Editing a nanobody against a PqqD family protein

We start with a nanobody of 116 residues, set against a PqqD family protein from Dyadobacter sediminis.

Target sequence: MTTYSLKKQDLVHSTFGETSLWMIKENGHIVELNESAQFIIDLLSQQNQTADSILAAVCAEYDVAASECQSDVTQTIDDLVMAGLLDVC

Starting nanobody: QVQLQESGGGLVQAGGSLRLSCAASGNTRNIDSMGWYRQAPGKEREFVAGIEDGDPDYADSVKGRFTISRDNAKNTVYLQMNSLKPEDTAVYYCAADWSSRNVSYWGQGTQVTVSS

Here is the predicted structure of the unmutated complex.
Amino acid sequence: MTTYSLKKQDLVHSTFGETSLWMIKENGHIVELNESAQFIIDLLSQQNQTADSILAAVCAEYDVAASECQSDVTQTIDDLVMAGLLDVC
Amino acid sequence: QVQLQESGGGLVQAGGSLRLSCAASGNTRNIDSMGWYRQAPGKEREFVAGIEDGDPDYADSVKGRFTISRDNAKNTVYLQMNSLKPEDTAVYYCAADWSSRNVSYWGQGTQVTVSS
């Protein structure tokens, strides 16, 4: 079963107004997240998650059925991994 | 993860030209668009030019003077800056956006200084 973890020790988080910015310590690059991507990061800041547990939390938060948001959640998780914010276990 | 490498900045006299480059490497699949923003001292970062699916877009302040292009084989975007003005002085940042714009990735920037 695949789990995801936030690479906390590799990142610096800053909130500027409504914008959430994450700096990658290694290269100083900045990642800017939209609201839903930041919600997923907030879940992972509390504990490691599976894709299924992330989907369940998103569906509950936004009061939508899993069939309506599964592909978007899956894509967002992949984007966060590719940007270097998440480890895959 | 993605790496963005900006280059081409420098000092130039007003009326001159510079060409900026931004090469993306690493986990570059599904990058939808790339572009340039700039930030002058004491000002907010502003959009300069972007290219998505071969379609360029420009801020009004640079239309006719700046041209964005992309080399698809190299995952590299270029910003040709002509007729430079002192007002163009800023740090220029390359940005890459993934599908649905959930995540935006920003380089470290390159300084452009236009002397009068």

Numbering runs sequentially along each chain and follows no antibody scheme. Every structure and every effect on binding here is computed, and none is measured.

The nanobody lays the end of CDR3 along a target strand, with backbone hydrogen bonds from its Asn102, Ser104 and framework Trp106 to the target's Asn34, Glu32 and Ile30. Beside that strand is a target helix spanning Gln75 to Ala83, met by the binder's Trp98, Ser99 and Val103. From CDR1, Arg29 forms a salt bridge with the helix's Asp78. Each candidate is made from the best design so far, which we call the template, and compared with it.

With S99L introduced in CDR3, the predicted affinity for the target falls. The binder's Ser99 rests against the target's Gln75, whereas the leucine version yields no reliable pose. A greasy side chain may be a poor partner for this polar part of the helix.

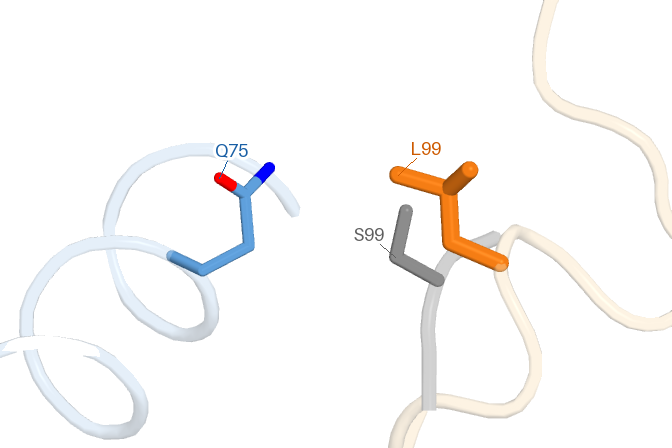
S99L is shown beside the target's Gln75, with the old side chain gray, the new one orange and target residues blue. Throughout, dashed lines are the polar contacts of just the one model drawn; only those that persist from model to model count as bonds in the text.

What is modeled next is R29W/N102T/S104H, and it appears to impair binding. These edits replace the arginine that pairs with the target's Asp78, the asparagine that bonds to its Asn34 and Thr76, and the serine opposite its Glu32. The complex becomes uncertain, and we cannot single out a cause.

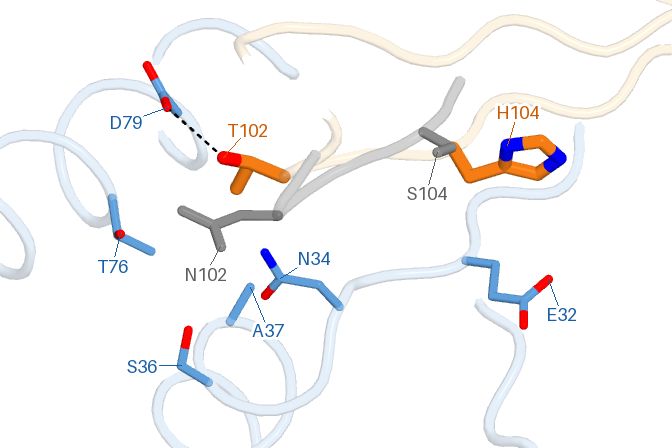
N102T and S104H are shown with the target's Glu32, Asn34, Thr76 and their neighbors.

Against the target, the N30A variant is predicted to perform worse than the template. Asn30, in the binder's CDR1, only grazes the target's Gln75 and Asp78, yet alanine leaves the pose unresolved. Such faint contacts do not explain the loss.

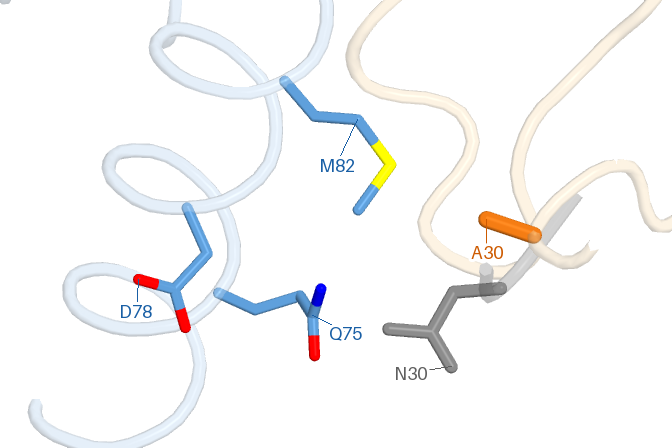
N30A is shown near the target's Gln75, Asp78 and Met82.

With V103P in CDR3, computed affinity drops. The binder's Val103 nestles between strand and helix, against the target's Leu33, Asp79 and Leu80, and proline gives no dependable pose. Its ring could both fill that space poorly and distort the backbone running along the strand.

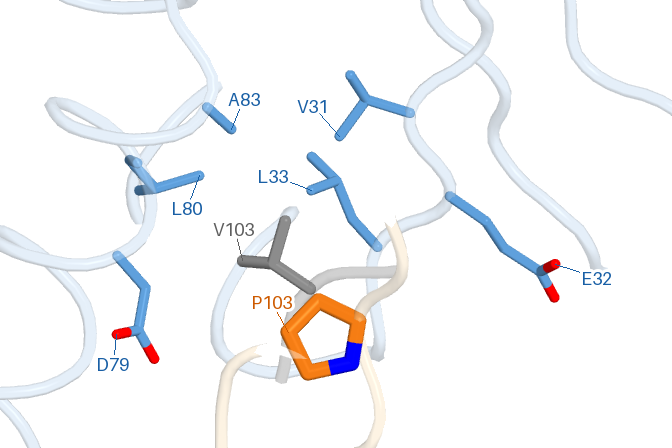
V103P is laid onto the earlier design's pose, near the target's Leu33, Asp79 and Leu80.

At the same position we have V103E, which also appears to weaken binding in the model. Again the binder finds no convincing placement. Glutamate would bring a negative charge among the target's leucines and close to its Asp79, probably an unfavorable setting on both counts.

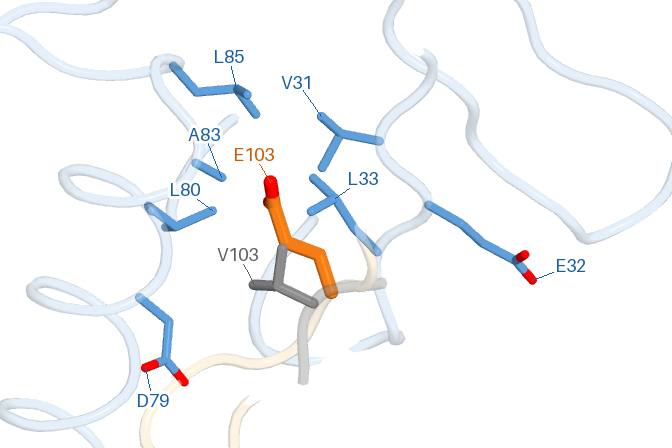
V103E is laid onto the earlier design's pose, among target residues including Leu33, Asp79 and Leu80.

The S99T/N102Y/V103L candidate fares worse than the template in the prediction. It enlarges the CDR3 side chains facing the target's Gln75, Asn34 and Leu33, and no clear pose emerges. Crowding is plausible, but this combination cannot tell us whether leucine alone would fit at 103.

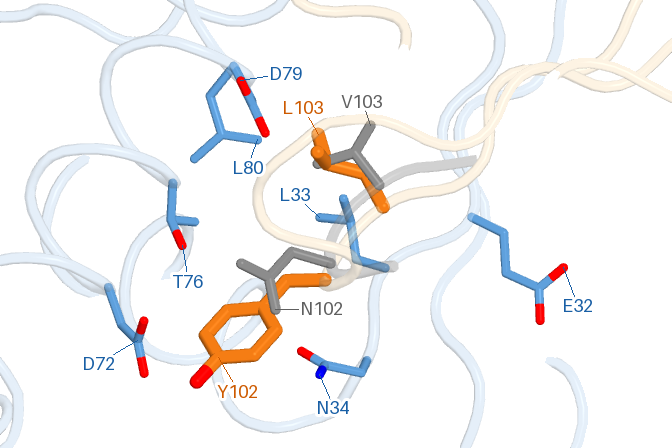
N102Y and V103L are shown with target residues including Leu33, Asn34, Thr76 and Leu80.

With S104T introduced, predicted affinity rises. The binder's Thr104 keeps the backbone hydrogen bond that serine made with the target's Glu32. New bonds appear elsewhere, from the binder's Asn30 and the backbone of its Ser99 to Asp79, and from its Asn102 to Ser36. Threonine's branched side chain favors an extended backbone, so it may steady the strand pairing and help neighboring residues settle. This candidate becomes the template.

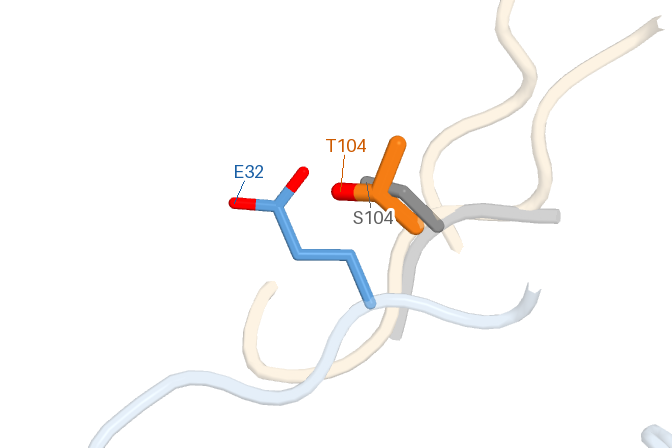
S104T is shown opposite the target's Glu32.

Now we model N30A/P56T/N102D, and it appears to impair binding. Alanine gives up the hydrogen bonds that the binder's Asn30 now makes to the target's Asp78 and Asp79, and the Arg29 salt bridge and Ser99 backbone bond also disappear. Position 56, in CDR2, has no lasting target contact either way, while Asp102 still bonds to the target's Asn34 and Thr76. N30A is a reasonable suspect, given its earlier result alone.

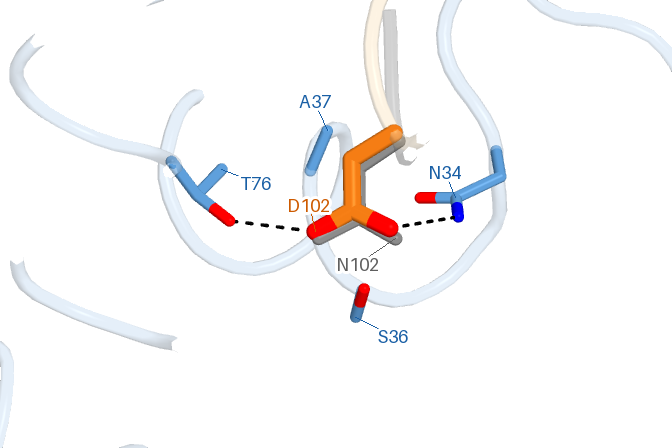
N102D is shown with the target's Asn34, Ser36, Ala37 and Thr76.

Against the target, N27P/S99D/N102P is predicted to perform on par with the template, which we keep. In CDR1, Pro27 touches the target's Met82 as asparagine did. The binder's Asp99 has no persistent contact, and its Pro102 retains the backbone bond to Asn34 while losing the side-chain bonds. The binder's Arg29 and Asn30 release the helix's aspartates, but its Arg101 gains a salt bridge to Asp79 and its Val103 reaches Val31. Gains and losses may roughly cancel.

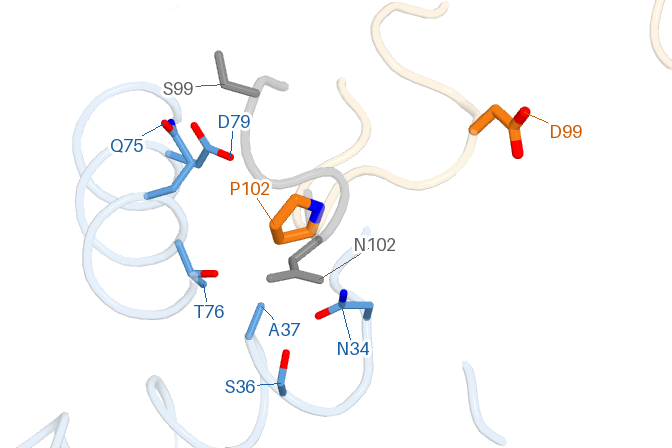
N102P and S99D are shown with target residues including Asn34, Gln75, Thr76 and Asp79.

With S99L introduced into the current template, computed affinity falls sharply. The binder's serine here both touches the target's Gln75 and bonds through its backbone to Asp79, and with leucine the pose is again unreliable. Leucine seems ill suited to this spot with either serine or threonine at 104.

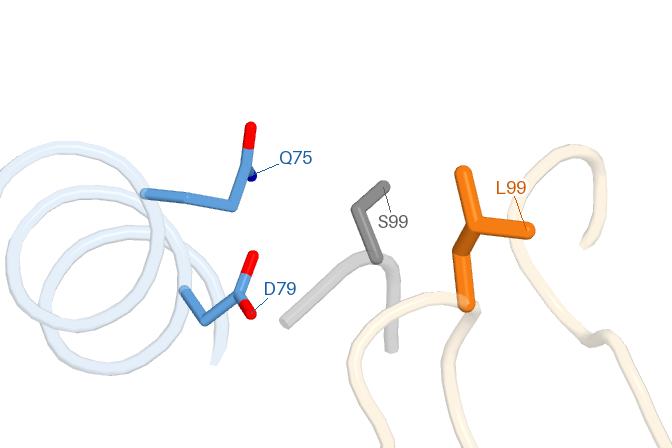
S99L is shown beside the target's Gln75 and Asp79.

Next comes N102D by itself, and it appears to leave modeled binding essentially unaffected. Aspartate has much the same shape as asparagine and preserves the hydrogen bonds to the target's Asn34, Ser36 and Thr76, though the binder's Gln108 loses touch with His29. This suggests that the loss with N30A/P56T/N102D came from the other edits. The template stays.

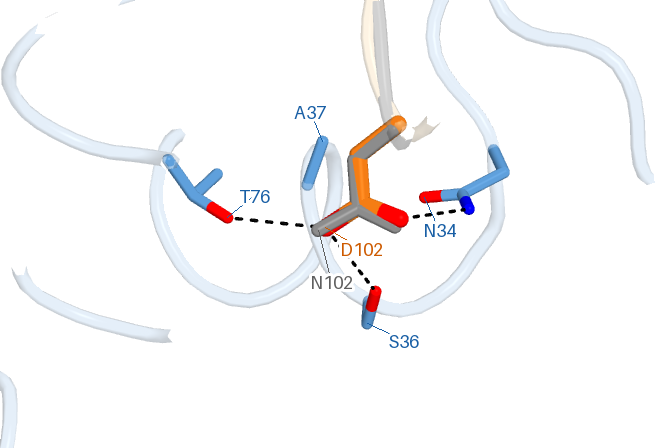
N102D is shown among the target's Asn34, Ser36, Ala37 and Thr76.

The T104Y variant is predicted to perform far worse than the template. The binder's threonine pairs through its backbone with the target's Glu32, while tyrosine produces no trustworthy complex. Tyrosine has the same backbone atoms to offer, so the likely difficulty is accommodating its large ring.

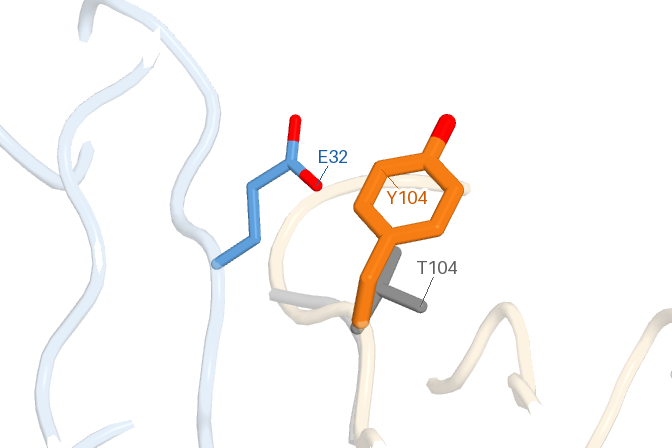
T104Y is shown next to the target's Glu32.

With S100Y/R101L/Y105N in CDR3, expected affinity drops steeply. The binder's Ser100 sits against the target's Gln75 and Thr76 and bonds to Asp79 through both backbone and side chain. Its Arg101 merely brushes Asn34, and its Tyr105 covers Ile24, His29 and Val31. The variant has no settled pose. Crowding at 100 or lost nonpolar contact at 105 could be responsible, but the edits are not separated.

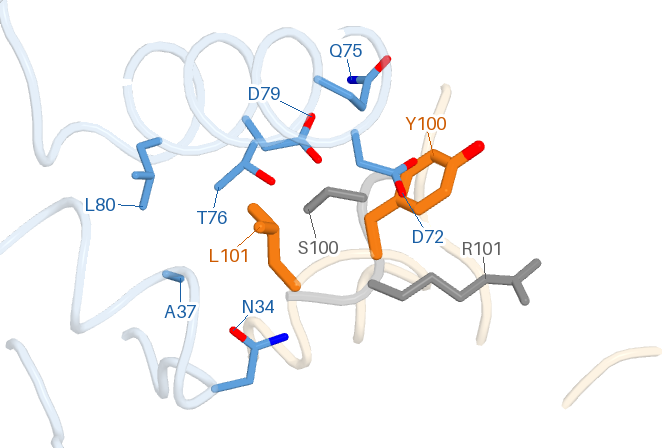
S100Y and R101L are shown with target residues including Asn34, Gln75, Thr76 and Asp79.

What is modeled in this case is R29I/S99R/Y105L, and it appears to enhance binding. The binder's Ile29 gives up the salt bridge to Asp78 and only skims Met82. Its Arg99 still meets Gln75, without the backbone bond to Asp79, and its Leu105 keeps only His29 among the tyrosine's partners. The binder's Asn30 also loses its hydrogen bonds, while its Gln1 gains contact with Gly84.

These mostly thinner contacts do not explain the improvement, and no single edit can take credit. Arginine may suit the acidic helix, and its presence suggests that size alone was not leucine's problem at 99. All three edits enter the template.

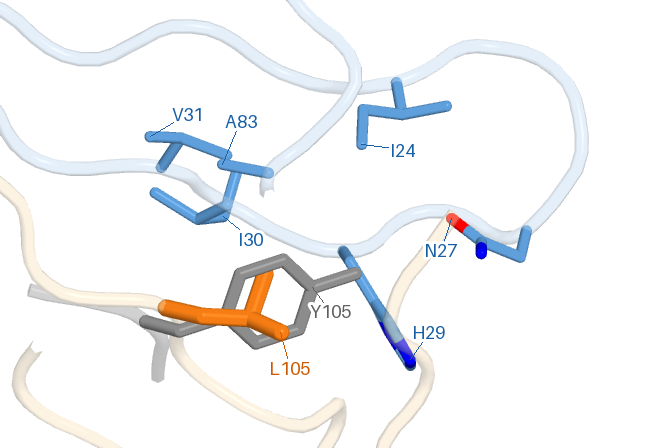
Y105L is shown with target residues including Ile24, His29 and Val31.

Against the target, the W98F variant is predicted to perform far better than the template. The binder's Phe98, in CDR3, lies against the same target residues as tryptophan did: Asp79, Met82 and Ala83. Its Asn30 regains a hydrogen bond to Asp79, while its Asn102 loses the one to Ser36. The smaller ring may fit the helix surface more comfortably, although the contacts alone hardly account for so large a gain. We carry W98F forward.

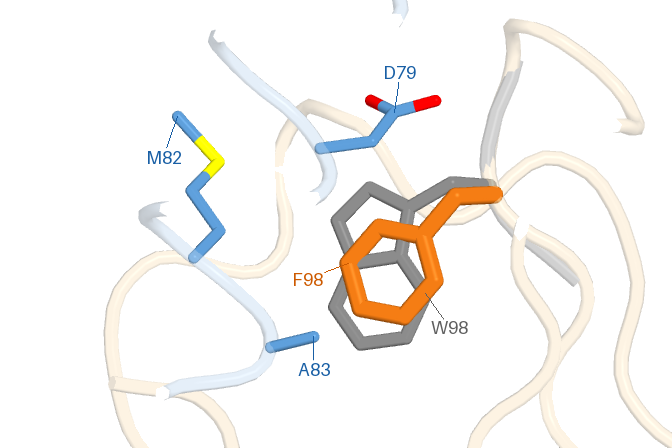
W98F is shown against the target's Asp79, Met82 and Ala83.

With N102D introduced into this template, predicted affinity holds steady. The binder's aspartate keeps the bonds to the target's Asn34 and Thr76 and adds some close contact with Thr76. The two side chains again look interchangeable, and the template retains asparagine.

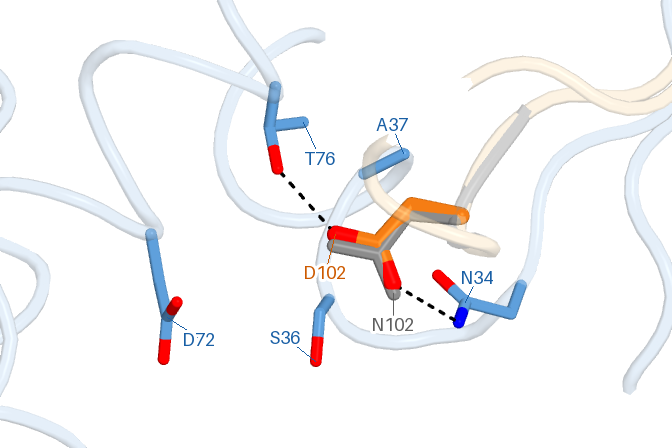
N102D is shown with the target's Asn34, Ser36, Ala37, Asp72 and Thr76.

The best design overall therefore carries R29I/W98F/S99R/S104T/Y105L. It is predicted to bind far better than the start, and its interface is modeled with confidence.

Final nanobody: QVQLQESGGGLVQAGGSLRLSCAASGNTINIDSMGWYRQAPGKEREFVAGIEDGDPDYADSVKGRFTISRDNAKNTVYLQMNSLKPEDTAVYYCAADFRSRNVTLWGQGTQVTVSS

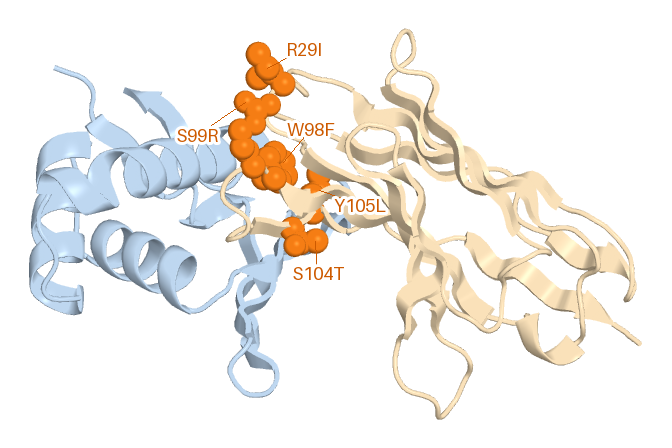
The whole final complex is shown with the target pale blue, the binder pale orange and the side chains that differ from the start as orange spheres.

So what does this target want? The predictions favor a binder that pairs its backbone with the target's Ile30, Glu32 and Asn34 while covering the adjacent helix. Along the strand, they favor threonine at binder position 104 and valine at 103, tucked against the target's Leu33 and Leu80. Asparagine and aspartate serve equally at 102, where the backbone bond may matter most.

Against the helix, they favor phenylalanine over tryptophan at binder position 98, and retaining Asn30 and Ser100 beside the target's Asp79, although Ser100 is never changed alone. Ile29, Arg99 and Leu105 are supported only as a set, which does well without the salt bridge to Asp78. The binder substitutions that the predictions warn against most directly are alanine at 30, leucine at 99, proline or glutamate at 103, and tyrosine at 104.